# Designing a minibinder against RsbRD

The target is the RsbT co-antagonist protein RsbRD. Its site spans helices, strands and loops, mixing nonpolar side chains with polar groups and exposed backbone.

Target sequence: MIALDQHLTEHKKDITQQWLEVCTSNGSWLYSAKDQQKLEQKLKDQHELLVTIVAKSLRKEDVEDELNRWSLQCARDRAVHEVTVTQSVGQFNTFRHIMFEWIHKFSEASSQDISIQEFYEWSRILNQNIDEIIEVFTEEYHQVTMIQLNAQKEMINELSAPIMPITDGIGILPLVGEIDTHRARTILESVLEQCSALKLSYLFLDISGVPIVDTMVAYQIFKVIDSTKLLGIETIISGIRPEIAQTVVKLGLDFSNVKTEQSLAKALANKGFKIKEC

The starting design, a helical minibinder of 92 residues: SREITPEEFLSAFRQVKSFYERKLSEAFKKIKENGPSSSFLEAAEQILEIFKKQLEHFESIFKELFPDEDIDFDEFYEEFEEFFYENLEKLQ

The predicted pose of the binder on its target:
Amino acid sequence: MIALDQHLTEHKKDITQQWLEVCTSNGSWLYSAKDQQKLEQKLKDQHELLVTIVAKSLRKEDVEDELNRWSLQCARDRAVHEVTVTQSVGQFNTFRHIMFEWIHKFSEASSQDISIQEFYEWSRILNQNIDEIIEVFTEEYHQVTMIQLNAQKEMINELSAPIMPITDGIGILPLVGEIDTHRARTILESVLEQCSALKLSYLFLDISGVPIVDTMVAYQIFKVIDSTKLLGIETIISGIRPEIAQTVVKLGLDFSNVKTEQSLAKALANKGFKIKEC
Amino acid sequence: SREITPEEFLSAFRQVKSFYERKLSEAFKKIKENGPSSSFLEAAEQILEIFKKQLEHFESIFKELFPDEDIDFDEFYEEFEEFFYENLEKLQ
């Protein structure tokens, strides 16, 4: 009589193929379609390895590190290929079911020396392995997904407020589009970094392209002026629309020290910068 | 008094365009290193849209300041869009 772990290891390709067929027929397939043959072979190799790890666990070897590494790598692969947590858990449960069927058939085919205690212990170990996979996978999947979302967010936010360096310490910052509280804070941080790096003397902040300014956004924009002033930079705001002016008055912000102009052209002219026309 | 010329404004915008090009290249590098993912492809597409909005605003400002200048602003967008699709094709 061959041992259970050896039986499972010898049939790892059959177990993996059965798993693949069930996942395909249930619509819980890991990757989109037939253009993914290279990924399919990688998937088969991963699951054959999992059969081997579980077989070792069923003979009571310590597989904690192997199972953890497998679960982490699986999570990263699934997150990169946008296989959902729900699809992945379904596939692990399919593996659990198929492995249990193979254990059951082995116990039926053997010489009647398989005790109720042995079958219980195999079932307990299998369930413990699958539960650990799901726990480790889910945590790592979340971490990878959050890192990707944060990287996307940072990339977009860096592009929100590029200062246009004209010459001789003059920067123009044309703000465009909707500004929420998070973007407003990011703009302030970016502006201060750029002003220092560009060694500006003047910052012309044009907000004519900003459609709506709520209370928090208005406050953050005016914080730019206060902060650049600490860097020795004179900041002039242009393009204040009536709606924005009403908001600033409503907030009670002190305008006596804030230089404003109706347009960017007028702001430049009032600082002695003339526009050359032919 | 200091005069600001159309060439100085265009030069400043070209520096901004180069900054967007570098950020787009960083996005495509991450796509290539990590395999295609909707989050990085979405970021790359959003960079294209943000650049378009910045160009539209720059064009408005430029026309206010230099009403007699006849500049093809669509050329800036077309150059950036071509850069975008060239990098996208390299992932194939």
């Amino acid at each position: 009589m061959i041992a259970l772990d050896q039986h499972l290891t010898e049939h790892k390709k059959d177990i993996t193929q059965q798993w693949l067929e069930v996942c395909t027929s249930n619509g819980s397939w890991l990757y989109s379609a037939k253009d993914q043959q290279k990924l399919e072979q990688k998937l088969k190799d991963q699951h054959e390895l999992l059969v081997t790890i579980v077989a070792k666990s069923l003979r009571k070897e310590d597989v904690e590190d192997e199972l953890n590494r497998w679960s982490l790598q699986c999570a990263r692969d699934r997150a990169v290929h946008e296989v959902t947590v729900t699809q992945s858990v379904g596939q692990f449960n399919t593996f659990r079911h198929i492995m249990f069927e193979w254990i059951h058939k082995f116990s039926e085919a053997s010489s009647q020396d398989i005790s109720i205690q042995e079958f219980y212990e195999w079932s307990r170990i299998l369930n413990q392995n699958i539960d650990e996979i799901i726990e480790v996978f889910t945590e790592e999947y979340h971490q990878v997904t959050m890192i990707q979302l944060n990287a996307q967010k940072e990339m977009i936010n860096e592009l929100s407020a590029p200062i246009m360096p004209i010459t001789d310490g003059i920067g123009i910052l044309p703000l465009v589009g909707e500004i929420d509280t998070h973007r407003a804070r990011t703009i302030l941080e970016s502006v201060l970094e750029q002003c220092s790096a560009l060694k500006l003397s003047y910052l012309f902040l044009d907000i004519s392209g900003v459609p709506i300014v709520d209370t928090m956004v208005a406050y953050q924009i005016f914080k730019v002026i206060d902060s650049t002033k600490l860097l020795g930079i004179e900041t002039i705001i242009s393009g204040i629309r009536p709606e924005i002016a009403q908001t600033v008055v409503k907030l009670g912000l002190d305008f006596s020290n804030v230089k404003t102009e109706q347009s960017l052209a007028k702001a430049l002219a009032n600082k002695g910068f003339k526009i050359k026309e032919c | 008094s200091r005069e600001i010329t159309p060439e100085e404004f265009l030069s400043a915008f070209r520096q901004v365009k180069s900054f967007y090009e570098r950020k787009l290249s960083e996005a495509f590098k991450k796509i290539k290193e990590n395999g295609p993912s909707s989050s990085f492809l979405e970021a790359a597409e959003q960079i294209l849209e943000i650049f378009k909005k910045q160009l539209e605003h720059f064009e408005s400002i430029f026309k206010e300041l230099f009403p007699d200048e006849d500049i093809d602003f669509d050329e800036f967008y077309e150059e950036f869009e071509e850069f975008f699709y060239e990098n996208l094709e390299k992932l194939q």

Every structure here, and every gain, loss or tie, is a computational estimate rather than a measurement. Each step makes replacements in the baseline, the best binder so far, and is compared with it.

## The strand face and its edges

What does p.Ala27Ile + p.His57Tyr + p.Ile61Val mean for binding? Predicted binding is unaltered, and the baseline stays. Binder Ile27 rests on target Met155 as alanine does. Tyr57 preserves the histidine's packing on target Pro174 and Val176 and its hydrogen bond to Asp206, while the shorter Val61 keeps target Leu264 but loses Pro174.

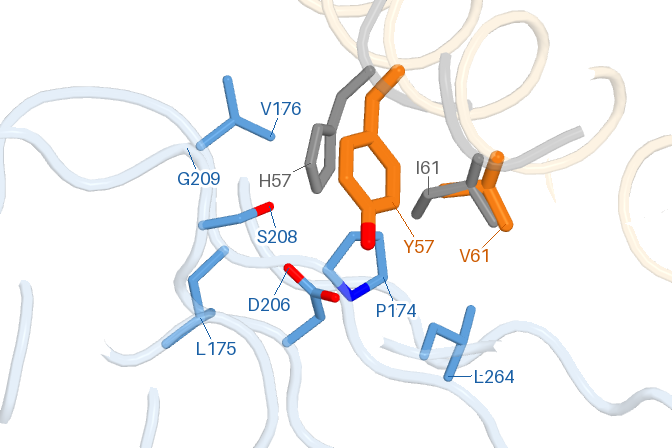
p.His57Tyr + p.Ile61Val near target Pro174, Val176, Asp206 and Leu264, with old side chains gray, new ones orange and target residues blue. In every panel, a dashed line is a polar contact in that particular model; the discussion ignores those that don't recur across predictions.

Should p.Ile4Leu + p.Phe9Trp + p.Leu65Thr bind worse than the baseline? Yes, it is predicted to, and it is dropped. In the baseline, binder Ile4 covers target Ile166, Leu268 and Phe273, Phe9 meets Ile166 and Ile172, and Leu65 meets Ala265 and Ile275. The variant has no reliable modelled placement. Changing shape, bulk and polarity together may spoil this nonpolar fit.

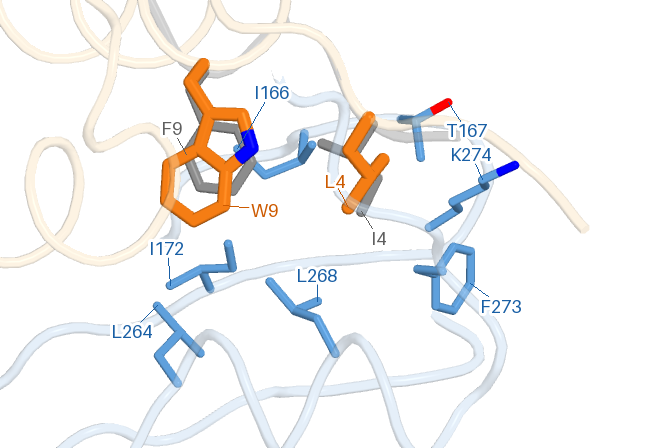
p.Ile4Leu + p.Phe9Trp near target Ile166, Ile172, Leu268 and Phe273.

Is p.Ala12His + p.Tyr20Phe + p.Ile50Val worse at binding? Yes, the prediction is worse, so the baseline stands. Binder Ala12 lies against target Met164, Pro165 and Ile166, where histidine may not fit. Phe20 lacks the hydroxyl for tyrosine's hydrogen bond to the target Leu159 backbone, and Val50 shortens a side chain touching target Ile156. With no trustworthy model of the complex, the cause stays open.

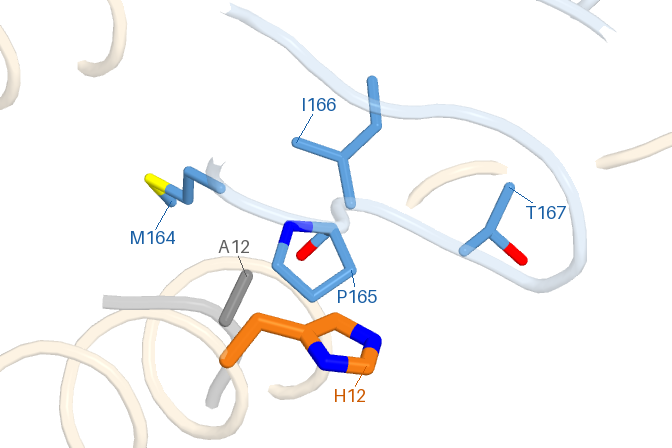
p.Ala12His beside target Met164, Pro165 and Ile166.

## Around target Leu159 and the strands

How does p.Tyr20Phe + p.Gln54His + p.Leu65Val fare? Predicted binding improves, and this becomes the baseline. Binder Phe20 still packs on target Leu159 but gives up the backbone hydrogen bond and Pro162. His54 takes over both, where glutamine only grazes the surface, and this handover may explain why Phe20 is acceptable here. Val65 retains target Ala265 and Ile275.

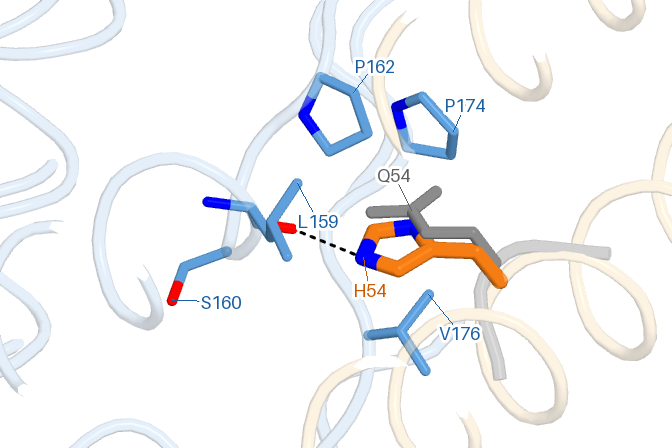
p.Gln54His near target Leu159, Ser160 and Pro162.

What affinity change is expected from p.Ala12His + p.Ile61Val + p.Asp68Glu? A large decrease, and the variant is discarded. It cannot be placed on the target with confidence. Binder Asp68 hardly reaches target Glu277, and Val61 has already appeared in a neutral step. Suspicion falls on His12, now in a second failed set: it probably crowds target Met164 and Pro165, although it is never tested alone.

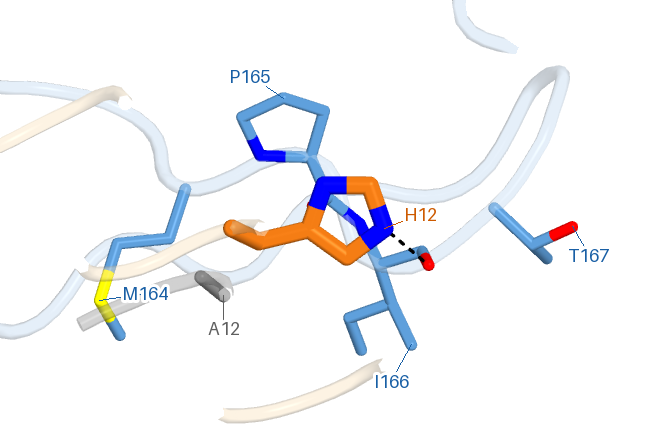
p.Ala12His next to target Met164, Pro165, Ile166 and Thr167.

Does p.Phe20Leu + p.Lys53Arg + p.Ile61Val raise binding? It doesn't; predicted binding is flat and the baseline is kept. Binder Leu20 still covers target Leu159, Val61 trades Pro174 for Leu264, and Arg53 finds no lasting partner. A salt bridge from binder Lys30 to target Glu154 appears as the one from Lys23 to Glu158 disappears, so gains and losses may cancel.

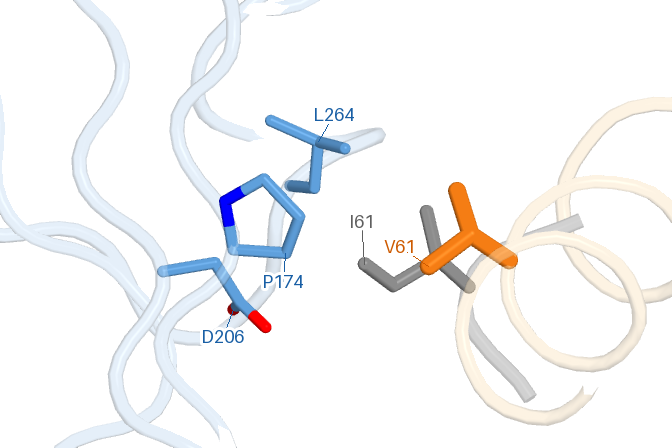
p.Ile61Val near target Pro174, Asp206 and Leu264.

## The target's C-terminal stretch and the rim

What is the consequence of p.Ile4Val + p.Ser38Lys + p.His54Trp? Computed binding is much the same, and none of them is adopted. Binder Val4 keeps target Phe273 and backbone pairing but loses Leu268 and Ile275. Lys38 retains its backbone hydrogen bond to target Glu82 and adds packing there. Trp54 spreads over target Pro162, Met164 and Pro174, perhaps compensating for the lost hydrogen bond to Leu159.

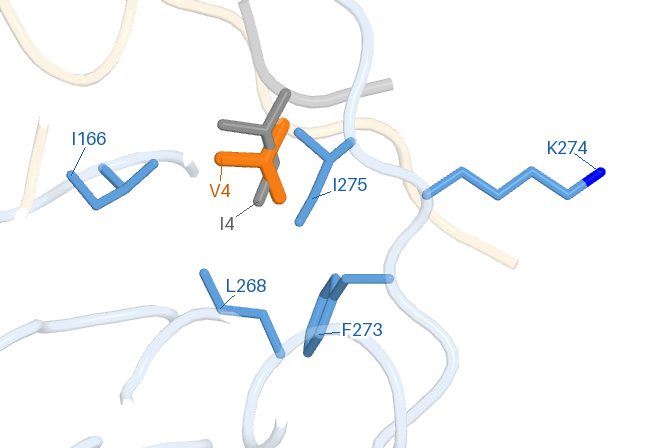
p.Ile4Val near target Leu268, Phe273, Lys274 and Ile275.

Should we expect p.Phe20Met + p.Glu26Phe + p.Val65Ala to bind worse? Yes, it is modelled as worse and set aside. Binder Met20 keeps target Leu159, and Phe26 makes no stable contact. Ala65 still touches target Ile275 but no longer reaches Ala265, and binder Phe9 loses target Ile172. Thinner nonpolar packing is a plausible cause.

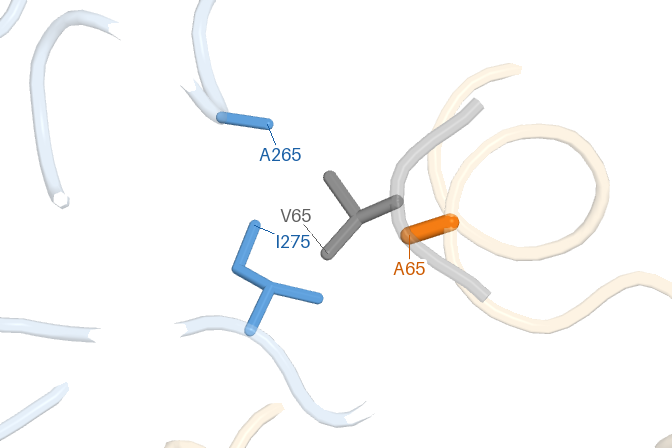
p.Val65Ala beside target Ala265 and Ile275.

Is p.Glu8Met + p.Ser37Thr + p.Asp68Lys a poorer binder? No, it is predicted to be better and becomes the baseline. All three binder positions only skim the target: Met8 near Ile166 and Thr167, Thr37 near Val80, Glu82 and Gln148, and Lys68 near Glu277. Binder Pro6 and Phe66 now pack on target Glu277, though binder Glu69 also approaches it. Swapping acid for base near that glutamate may help, but the contacts do not clearly explain the gain.

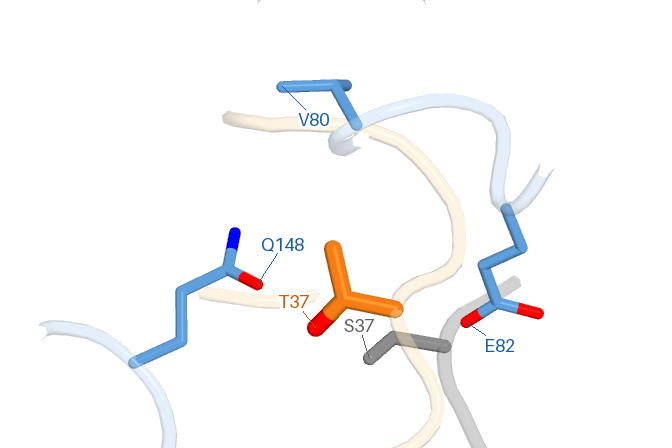
p.Ser37Thr near target Val80, Glu82 and Gln148.

## Backbone pairing beside target Phe273

How would you characterise p.Arg2Tyr + p.Phe58Leu + p.Phe66Leu? Predicted binding is impaired, so the baseline holds. Binder Tyr2 keeps target Phe273 and pairs with the Gly272 and Lys274 backbone, but loses arginine's hydrogen bond to Lys271. Leu58 keeps target Met164 and adds Pro174; Leu66 keeps Ile275 and loses Glu277. Giving up the aromatic rings at 58 and 66 may be costly, though the contacts alone don't settle it.

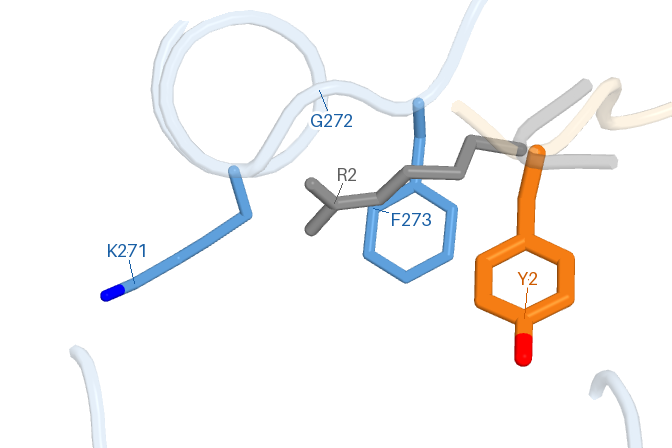
p.Arg2Tyr near target Lys271, Gly272 and Phe273.

What is the expected affinity change for p.Arg2Val + p.Phe19Leu + p.Ile50Leu? An increase, and all three are carried forward. Binder Val2 also lacks the bond to target Lys271, which therefore looks dispensable, while it keeps Phe273 packing and Lys274 backbone pairing. Leu19 stays on target Leu159, and Leu50 shifts there from Ile156. Closer nonpolar cover of Leu159 may contribute, but no replacement can be credited separately.

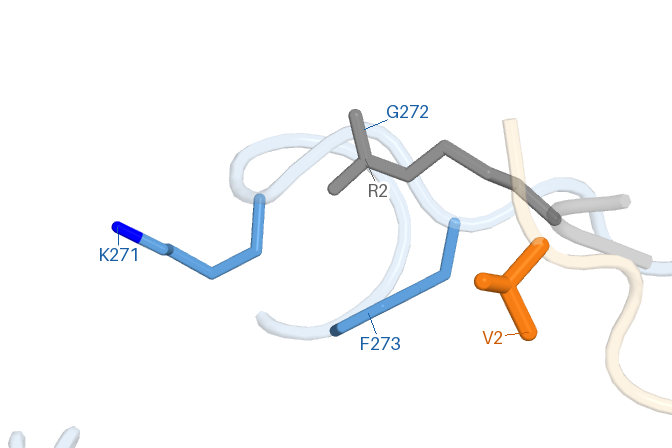
p.Arg2Val near target Lys271, Gly272 and Phe273.

## Polar groups near target Asp206

Does p.His57Gln + p.Glu64Asp raise binding? By prediction it does, and the pair joins the baseline. Binder Gln57 keeps target Val176, releases Pro174 and turns packing on Ser208 into a hydrogen bond. Glu64 bonds to target Ser263 but sits near the like-charged Asp206. The shorter Asp64 escapes that neighbour and bonds to the target backbone at Leu264 and Ala265. Less repulsion and better-placed hydrogen bonds are both plausible reasons.

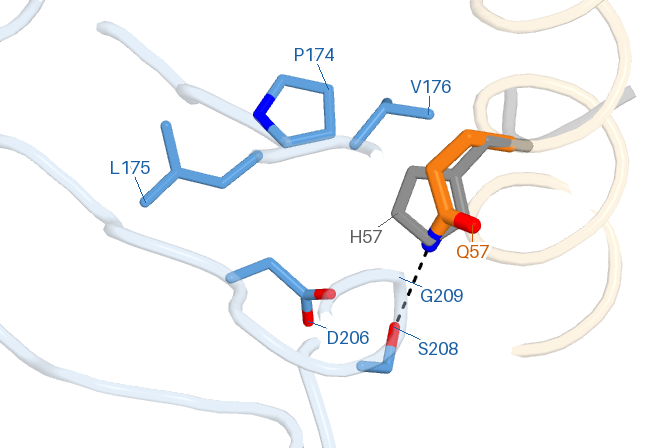
p.His57Gln near target Pro174, Val176, Asp206 and Ser208.

## The outer contacts

What does p.Phe40Tyr + p.Leu91Phe do to binding? It is predicted to be unaltered, so the baseline remains. Binder Tyr40 stays on target Met155 but loses Ala151, and its hydroxyl gains no hydrogen bond to the target. Position 91 makes no lasting contact with either side chain.

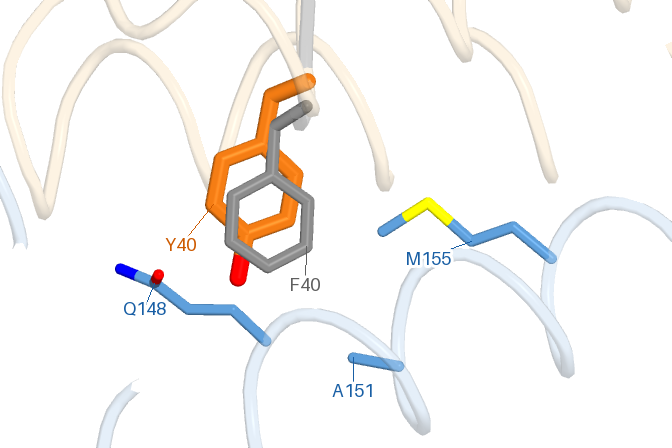
p.Phe40Tyr near target Gln148, Ala151 and Met155.

Would p.Ala43Ser + p.Phe66Trp bind worse than the baseline? No, it is expected to bind about the same, and it is not retained. Binder Ser43 gains a hydrogen bond to target Gln152, and Trp66 keeps Ile275 while bonding to the Lys276 backbone. However, binder Asp64 loses its bonds to the target backbone and Val65 loses Leu264, which may offset the additions.

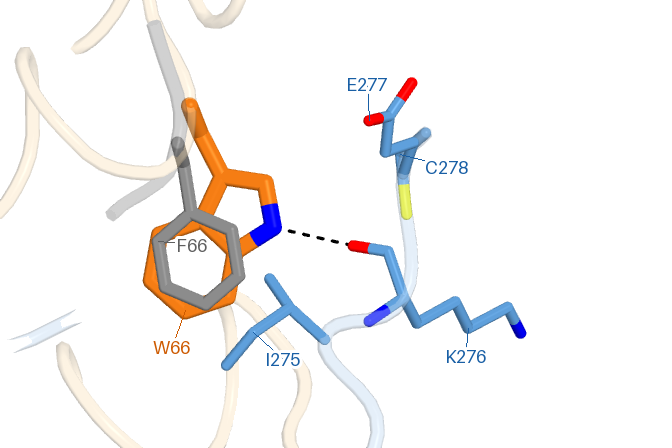
p.Phe66Trp near target Ile275, Lys276, Glu277 and Cys278.

Is p.Val2Pro + p.Lys53Ala + p.Gln92Asn worse at binding? No, the predictions are comparable, and the baseline is unchanged. Binder Pro2 preserves valine's packing on target Phe273 and backbone bond to Lys274. Ala53, like lysine, only brushes target Val176, and Asn92 scarcely meets target Lys34.

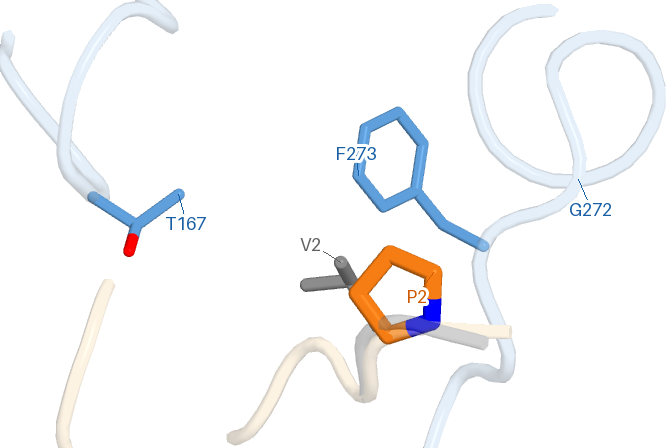
p.Val2Pro near target Thr167, Gly272 and Phe273.

## What the target asks of a binder

The best design is the baseline completed by p.His57Gln + p.Glu64Asp. It is predicted to bind far better than the start, with a confidently modelled interface.

Its sequence: SVEITPEMFLSAFRQVKSLFERKLSEAFKKIKENGPTSSFLEAAEQILELFKKHLEQFESIFKDVFPKEDIDFDEFYEEFEEFFYENLEKLQ

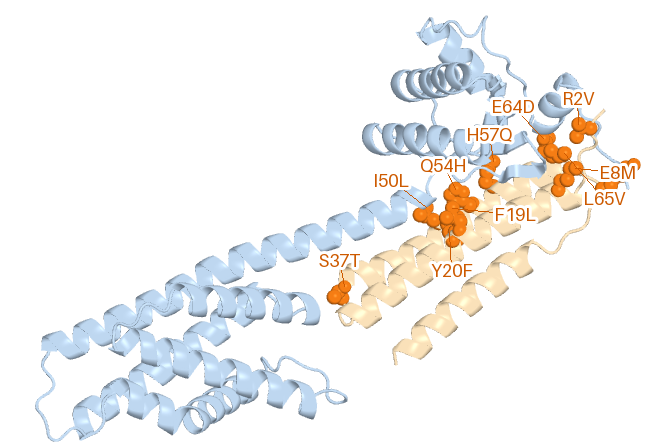
The final complex, with the target pale blue, the binder pale orange and side chains that differ from the start as orange spheres.

The predictions favor broad nonpolar coverage. Binder Leu19, Phe20, Phe40 and Ile47 cover the target helix bearing Met155 and Leu159. Ile4, Phe9, Ala12, Val16 and Phe58 cover the target surface from Pro162 to Ile172. Ile61, Val65 and Phe66 meet the patch formed by target Pro174, Leu264, Ala265, Leu268 and Ile275. Binder positions 2 and 4 pair backbone to backbone with target Lys274 and Lys276, and compact side chains suit position 2.

They also favor well-placed polar groups: binder His54 at the target Leu159 backbone, Gln57 at Ser208, Asp64 at the Leu264 and Ala265 backbone, and Lys23 opposite Glu158.

Because replacements come in groups, the cautions are inferences. The predictions favor keeping position 12 small, position 65 nonpolar and larger than alanine, and positions 58 and 66 aromatic. They argue against reshaping positions 4, 9 and 65 together and against putting an acid close to target Asp206. Changes at 53, 91 and 92, which hardly reach the target, show no predicted benefit.